Researcher: The target is a Flavonifractor protein containing a C-terminal domain of the kind found in the sporulation initiation factor Spo0A. The site spans helices and the loops around them.

Target sequence: MEIAARLRQLGFPSNYVGFPYLACAISLVQTEPEYLYQVFKCLYPAVATAFQTSAACVERDIRTLLCAYWRSGGQPLLQAISPRPLTARPTVSELIALLSGYFQDVGDL

Starting antibody Fv: VH: EVQLVESGGGLVQPGGSLRLSCAASGFYIEYHAIHWVRQAPGKGLEWVGWILASIGMKDYADSVKGRFTISADTSKNTAYLQMNSLRAEDTAVYYCARPMSIRGYWGQGTLVTVSS VL: DIQMTQSPSSLSASVGDRVTITCRASQDVSDSLAWYQQKPGKAPKLLIYSADNLESGVPSRFSGSGSGTDFTLTISSLQPEDFATYYCQQYFFYPLTFGQGTKVEIK

Co-folded model of the target and the binder:
């Protein structure tokens, strides 16, 4: 199952421009997990290059998507797939790490 | 230098099919989102859809969904717009573009005329 | 879908005039707003991105402002090469949408 289809199944709104940025970021992390250690220097610039935008715009637009998701009642679904309790809305990098880990585990089955 | 060149436009009857090509040079289309935008004669611009080949993502405007398919052949560095079940309303100049927030590269367009 | 409404639809102006074009989005699109210039028979050319950032190689007489739903393109002193049609475009939500265009003609 493609990353975008999995994100839609979790209820992420696909009309936000941050949606393809998030999908791209997860794809990169699944190929190269070390992106998670240098998100601003490596991950976001790589996504930004693919979409001809800036790393700052990538982070902001994914954050906007996450805020919309959280506001629309996405917390229980995200908590259900999280290996740890979510006491607050995750950061963009925490979201990417959480989703990339979950999608990897499901794909390994 | 970055260039995008559209080809494959022409005259086609309603209900027919046509495939447009967007040949890219100066960059690899596999790693860059490519958009299709059209403009009916004397009218404004309309977004048609996009593809990012590296992650297998694409999307379409509602007006063309189910009839048009965007694809890419990364070995030829070329994107395609397959247009099926064409209607008179699809008559337009079709552009391929990298119309992102920082750099906008557009081809010169190819005319598609759908007429009996 | 986000509707983009430009005002005016057309205008006539003289070389040296200050020209202002407005664009209104039906929903908040943050600063994810671009302005394009198009001359007859040519592809659109990007002028402004992120509402107020000038694209490389675009003359400084062009400027953009606004955020949220209300945006403005200003040409401080109109030049002969500026007679064209101008489009705003939001890129905050899919589908990406354009304004209907503003034609700037010589008086």
């Amino acid at each position: 199952m493609e990353i975008a289809a999995r994100l839609r199944q979790l209820g992420f709104p696909s009309n936000y421009v941050g949606f393809p940025y998030l999908a791209c970021a997860i794809s990169l992390v699944q190929t190269e997990p070390e992106y998670l250690y240098q998100v601003f220097k490596c991950l976001y610039p790589a996504v930004a290059t693919a979409f001809q935008t800036s790393a700052a715009c990538v982070e902001r637009d994914i954050r906007t998507l996450l805020c919309a998701y959280w506001r629309s009642g996405g917390q229980p679904l995200l908590q259900a797939i999280s290996p740890r309790p979510l006491t607050a809305r995750p950061t963009v990098s925490e979201l990417i790490a959480l989703l990339s880990g979950y999608f990897q585990d499901v794909g390994d089955l | 230098e970055v260039q995008l060149v559209e080809s494959g436009g022409g005259l086609v009857q309603p209900g027919g099919s046509l495939r447009l090509s967007c040949a890219a040079s100066g960059f690899y289309i596999e790693y860059h989102a490519i958009h299709w935008v059209r403009q009916a004669p004397g009218k404004g611009l309309e977004w048609v859809g996009w593809i990012l080949a590296s992650i297998g993502m694409k999307d379409y405007a509602d007006s063309v969904k189910g009839r048009f398919t965007i694809s890419a052949d990364t070995s030829k560095n070329t994107a395609y717009l397959q247009m099926n079940s064409l209607r008179a309303e699809d008559t337009a100049v079709y552009y391929c573009a990298r119309p992102m927030s920082i750099r906008g590269y557009w081809g010169q367009g190819t005319l598609v005329t759908v007429s009996s | 879908d986000i509707q983009m409404t430009q005002s005016p639809s057309s205008l006539s102006a003289s070389v040296g005039d200050r020209v202002t074009i407005t664009c209104r989005a039906s929903q908040d699109v943050s600063d994810s707003l671009a302005w394009y210039q198009q001359k007859p028979g040519k592809a659109p050319k990007l002028l402004i991105y992120s509402a107020d950032n000038l694209e490389s190689g675009v003359p400084s007489r062009f400027s953009g402002s606004g955020s949220g739903t209300d945006f403005t393109l200003t040409i401080s002193s109109l030049q002969p090469e500026d007679f064209a049609t101008y489009y705003c475009q939001q890129y905050f939500f899919y589908p990406l949408t354009f304004g209907q265009g503003t034609k700037v003609e010589i008086k």

How does the binder sit on it?

Modeller: Every structure and binding effect discussed here is computed, not measured. Numbering is sequential along each chain; binder residues are marked VH or VL, and the rest are the target's. VH covers Pro20 and the stretch from Thr49 to Thr53. VL lies along Asn15 to Val17 and reaches Arg60 and Thr64.

Researcher: The first round makes VH G56S and VH R98Q. Is the effect on affinity enhancing, neutral or detrimental?

Modeller: Enhancing, in the prediction, so this becomes the incumbent. VH Gln98 rests against Gln52 as the arginine did, minus the charge, and VH Ser56 only grazes Glu2, like the glycine. These contacts don't explain the gain.

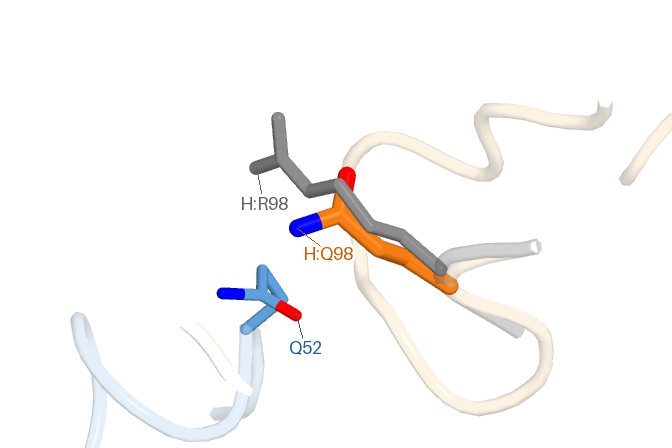
VH R98Q beside target Gln52, with the old side chain gray, the new one orange and target residues blue. Throughout, dashed lines are the polar contacts of just the one model drawn; the description keeps to bonds found in a majority of the models.

Researcher: Would you expect VH Y31L, VL S50A and VL Y94E to destabilise the complex?

Modeller: Yes, it is likely much less stable. VL Tyr94 lies against Asn15, Val17 and Pro20, whereas glutamate keeps only the backbone hydrogen bond to Asn15. A carboxylate probably suits that largely nonpolar patch poorly. The other mutated positions have only marginal contacts, though VL Ser30 also loses a hydrogen bond to Arg60.

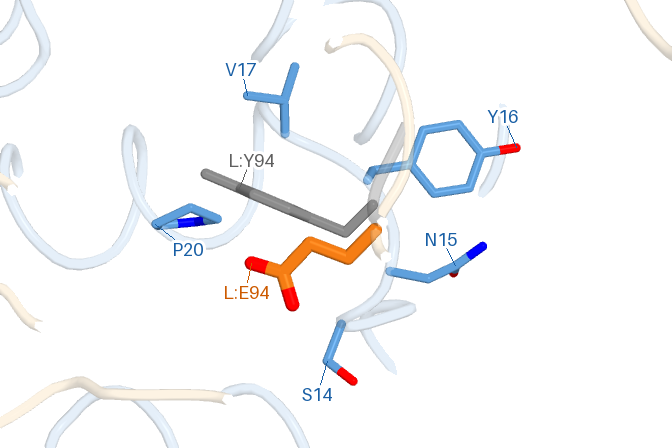
VL Y94E with target Asn15, Val17 and Pro20.

Researcher: Will the target be bound less tightly after VH S101Q and VL S50P?

Modeller: Yes, far less tightly, by prediction. VH Ser101 nestles against Gln52 and hydrogen bonds to its backbone; the longer glutamine does neither and merely brushes Tyr21. VL Pro50 loses a faint contact with Cys57, and the bond from VL Ser30 to Arg60 goes again. Poor fit or a proline-distorted loop could be responsible.

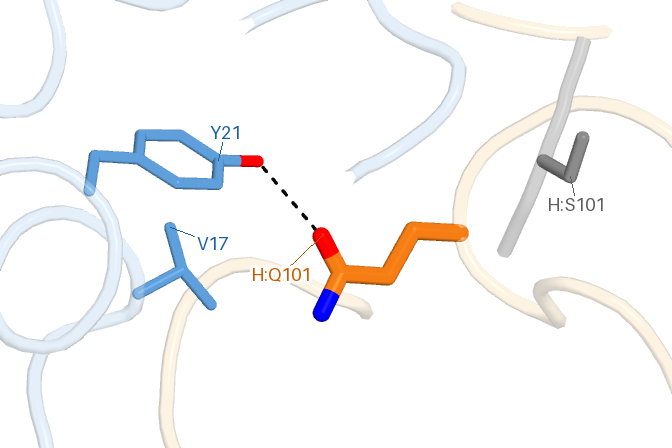
VH S101Q with target Val17 and Tyr21, the old binder laid onto the new pose.

Researcher: How would you classify VH H32R, VH L52S and VL Y91G?

Modeller: Strongly detrimental in the model, which cannot place the variant reliably. In the incumbent, VH His32 hydrogen bonds to Gln52 and the Thr49 backbone, VH Leu52 leans on Phe51, and VL Tyr91 skims Val17. Arginine may be too long, and serine and glycine remove nonpolar bulk, but the effects cannot be separated.

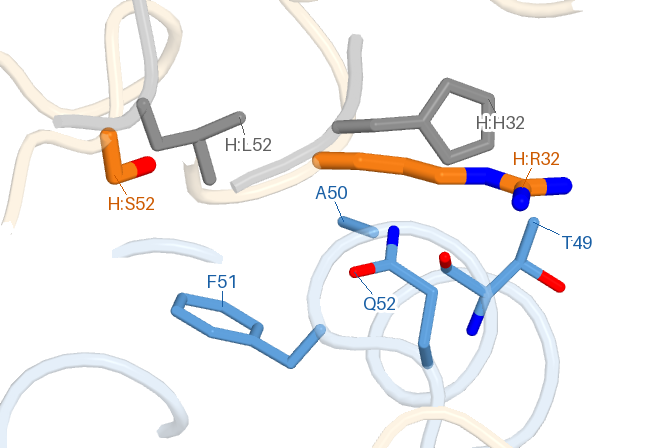
VH H32R and VH L52S near target Thr49 to Gln52, the variant laid onto the earlier design's pose.

Researcher: Do VH L52F, VH I55M and VL D31Y destabilise the complex?

Modeller: Yes, likely severely, and no trustworthy binding geometry emerges. Tyrosine cannot reproduce the salt bridge from VL Asp31 to Arg60. The VH mutations also reshape the side chains meeting Phe51 and Cys24, so lost charge pairing and crowding are both plausible.

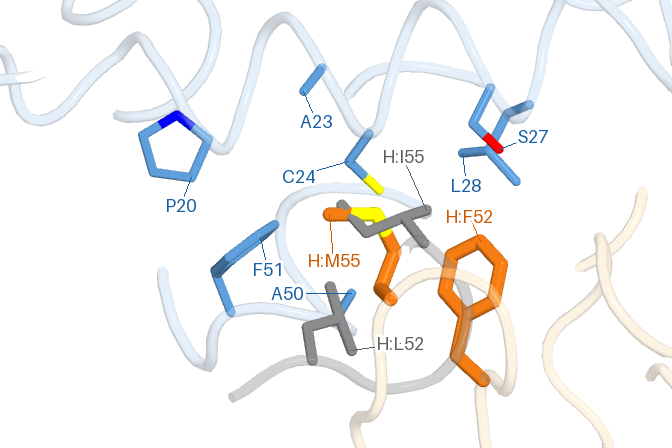
VH I55M and VH L52F near target Cys24, Ala50 and Phe51.

Researcher: Is binding looser with VH H32Y, VL D31F and VL Y94T?

Modeller: Yes, it is predicted to be much looser, with the placement again uncertain. The mutations remove the histidine at Thr49, the charge facing Arg60 and the ring over Val17 and Pro20. Any of these could matter.

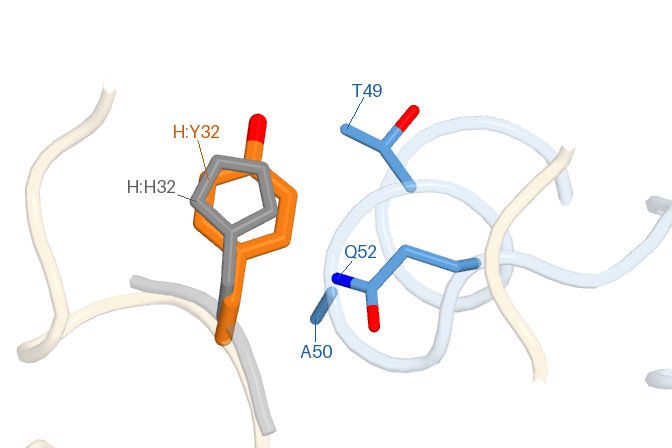
VH H32Y near target Thr49, Ala50 and Gln52, the variant laid onto the earlier design's pose.

Researcher: What do VL Y91N and VL Y94F do to affinity?

Modeller: They enhance it in the prediction, and both carry forward. VL Phe94 keeps the tyrosine's contacts and adds Tyr16, suggesting that the ring is useful and the hydroxyl dispensable. VL Asn91 stays at the fringe of Val17, while VH Met100 gains contact with Tyr21. Neither mutation can take sole credit.

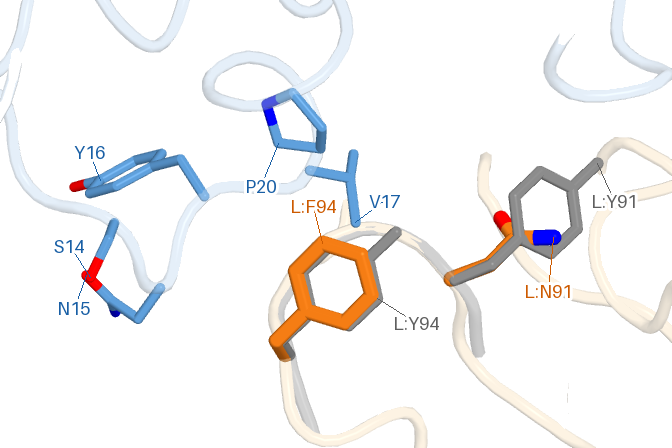
VL Y94F and VL Y91N with target Asn15, Tyr16, Val17 and Pro20.

Researcher: Would you expect VH A33L and VH W50L to destabilise the complex?

Modeller: Yes, greatly; the model finds no dependable arrangement. VH Ala33 sits against Phe51, with its backbone bonded to Ala50, so leucine may not fit. VH Trp50 spans Pro20 and Phe51, a surface that leucine probably cannot cover.

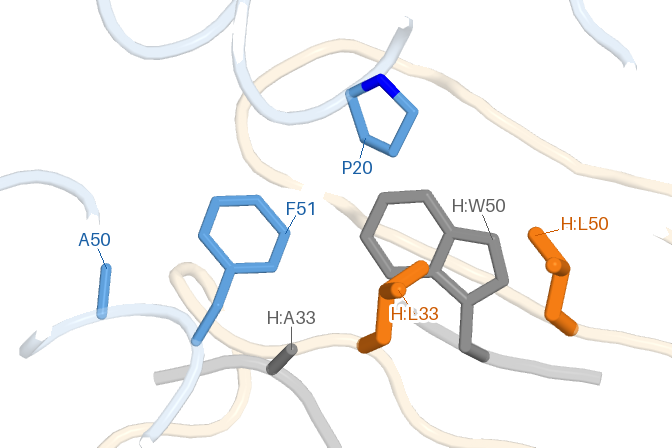
VH A33L and VH W50L with target Pro20, Ala50 and Phe51.

Researcher: Will the target be held less tightly after VH Q98R, VH P99G and VL F92L?

Modeller: No, more tightly, as modelled, making this the incumbent. The restored VH Arg98 touches Gln52 without the hydrogen bond the glutamine had formed. VH Gly99 comes just within reach of Phe51 and Gln52. VL Leu92 preserves both the backbone bond to Val17 and the contact with Thr64. Meanwhile VH Met100 loses Val17 and Tyr21, and VH Ser101 eases off Gln52. The contacts don't account for the gain, though glycine may let the loop relax.

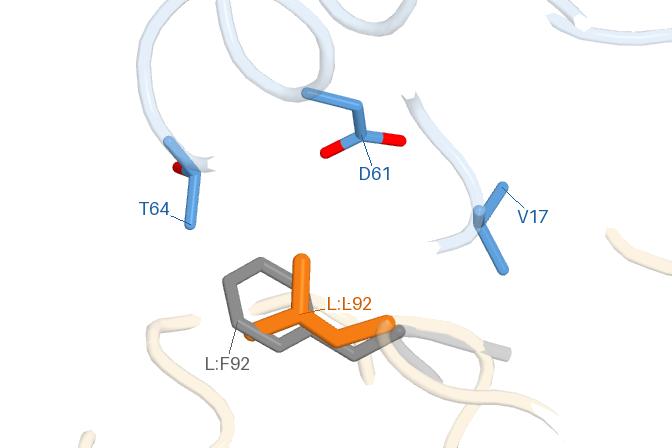
VL F92L with target Val17, Asp61 and Thr64.

Researcher: Are VH R98T, VH I102V and VL F94L enhancing, neutral or detrimental?

Modeller: Detrimental, by prediction. VH Thr98 still meets Gln52, but VH Val102 loses the isoleucine's contact with Ser54, and VL Leu94 loses the ring's contact with Tyr16. Their backbone bonds survive, so the cost may lie in smaller side chains covering less surface.

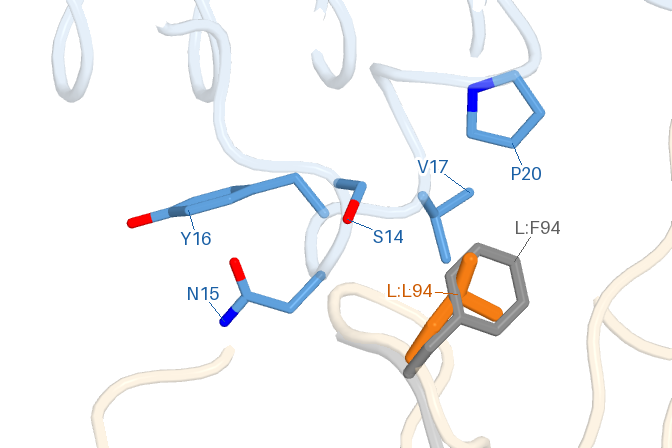
VL F94L with target Asn15, Tyr16, Val17 and Pro20.

Researcher: Is the complex destabilised by VH S101P and VL L92V?

Modeller: Yes, probably by a wide margin. VL Val92 keeps the backbone bond to Val17 but falls short of Thr64. VH Ser101 now touches Gln52 and Thr53 only lightly, yet proline there constrains the backbone beside VH Ile102, which slips off Ser54. Loop shape may be part of the penalty.

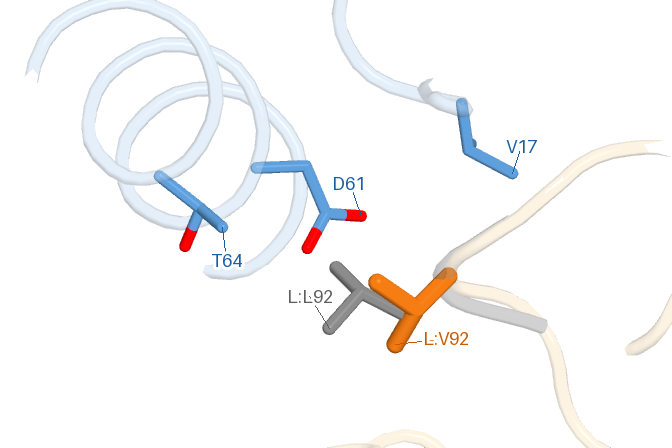
VL L92V with target Val17, Asp61 and Thr64.

Researcher: Does the grip weaken with VH H32N, VH I102F and VL F93W?

Modeller: Yes, the computed binding is far weaker. VH Asn32 loses the histidine's hydrogen bond and close fit to Thr49. VH Phe102 trades Ser54 for side-chain contact with Gln52, and VL Trp93 meets Tyr16 as before. Losing the histidine is a plausible cause, though it is not isolated.

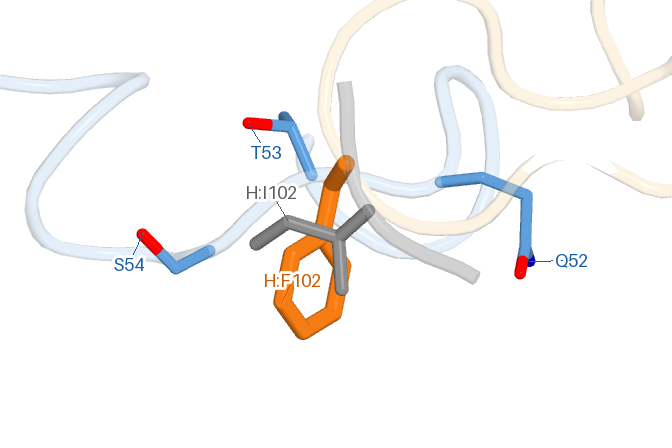
VH I102F with target Gln52, Thr53 and Ser54.

Researcher: How do you classify the reversions VH S56G and VL L92F?

Modeller: Detrimental in the prediction. Both positions keep their contacts, although VH Ile102 loses Ser54. The result supports keeping VH Ser56 and VL Leu92 together, without showing which matters or why.

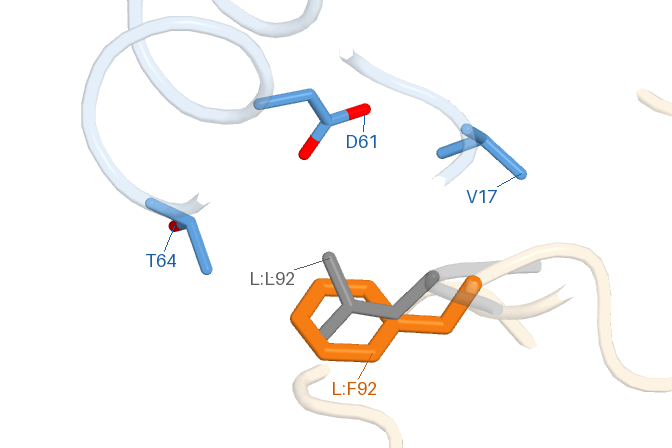
VL L92F with target Val17, Asp61 and Thr64.

Researcher: Would VH I102K, VH R103D and VL S30L destabilise the complex?

Modeller: No, it is likely stabilised, and all three join the incumbent. VL Ser30 has no steady contact by now, whereas leucine reaches Thr64 and may bury its methyl group. VH Lys102 retains the backbone bond to Gln52 and the contact with Thr53 but gives up Ser54, so that contact appears expendable. VH Asp103, like the arginine, only skims Gln52.

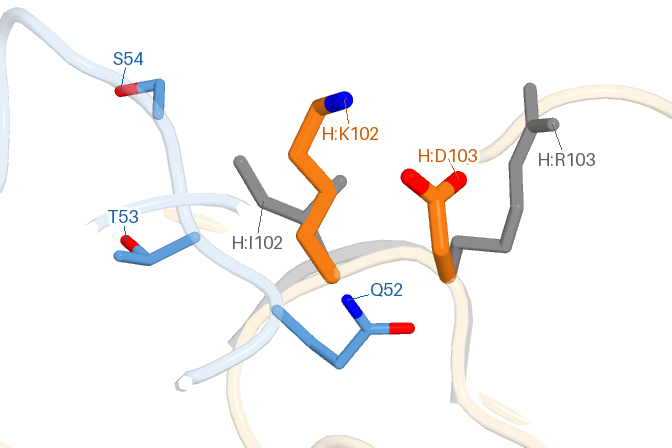
VH I102K and VH R103D with target Gln52, Thr53 and Ser54.

Researcher: Will the target be bound less tightly after VH K58S and VL N53S?

Modeller: No, about equally tightly, as computed. Neither position engages the target steadily before or after, and the incumbent stands.

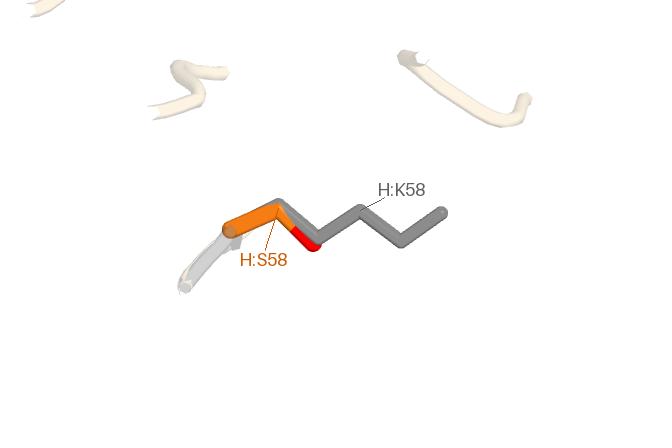
VH K58S, with no target residue close enough to be drawn.

Researcher: And how would you classify VH E30R, VH K58S and VL S32A?

Modeller: Neutral in the prediction, so the incumbent stays. The VH positions make no lasting contact. VL Ala32 loses the serine's hydrogen bond to Arg60, while VL Leu30 gains contact with that arginine, perhaps compensating.

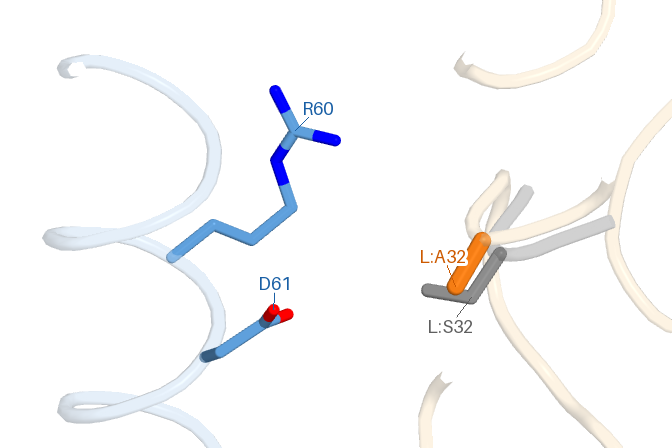
VL S32A with target Arg60 and Asp61.

Researcher: Which design comes out best overall?

Modeller: The one from round 14, predicted to bind far better than the start, with a confidently modelled interface. It carries G56S, P99G, I102K and R103D in VH, and S30L, Y91N, F92L and Y94F in VL.

Final design: VH: EVQLVESGGGLVQPGGSLRLSCAASGFYIEYHAIHWVRQAPGKGLEWVGWILASISMKDYADSVKGRFTISADTSKNTAYLQMNSLRAEDTAVYYCARGMSKDGYWGQGTLVTVSS VL: DIQMTQSPSSLSASVGDRVTITCRASQDVLDSLAWYQQKPGKAPKLLIYSADNLESGVPSRFSGSGSGTDFTLTISSLQPEDFATYYCQQNLFFPLTFGQGTKVEIK

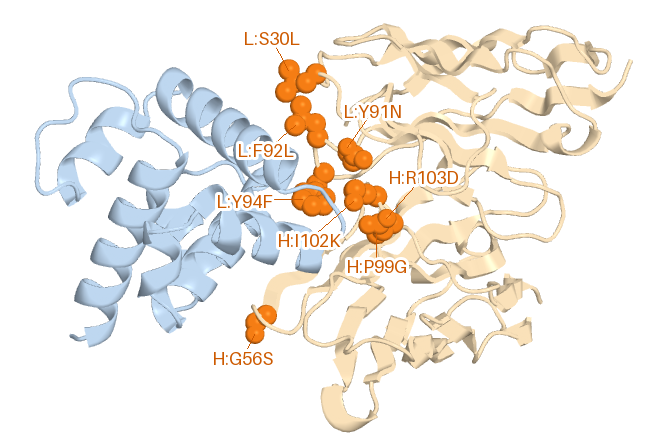
The whole final complex, target pale blue and binder pale orange, with side chains that differ from the start as orange spheres.

Researcher: What does this target want from a binder?

Modeller: The predictions favor backbone hydrogen bonds at both sides of the site: VH Ala33 to Ala50, VH Lys102 to Gln52, VL Leu92 to Val17 and VL Phe94 to Asn15. Around these they favor nonpolar cover, with VH Trp50, Leu52, Ile55 and Met57 over the surface formed by Phe19, Pro20, Cys24 and Phe51. Aromatic VL Phe93 meets Tyr16, VL Phe94 spans Asn15 to Val17 and Pro20, and VL Leu30 takes over from VL Leu92 at Thr64. The polar partners to keep are VH His32 at Thr49, VH Arg98 at Gln52 and acidic VL Asp31 at Arg60.

Every mutation is tested in company, so the cautions are inferences. The predictions disfavor replacing VH His32 or VL Asp31, losing the ring at VL position 94, exchanging the small VH Ala33 and broad VH Trp50 for leucines, and putting glutamine or proline in place of the compact VH Ser101.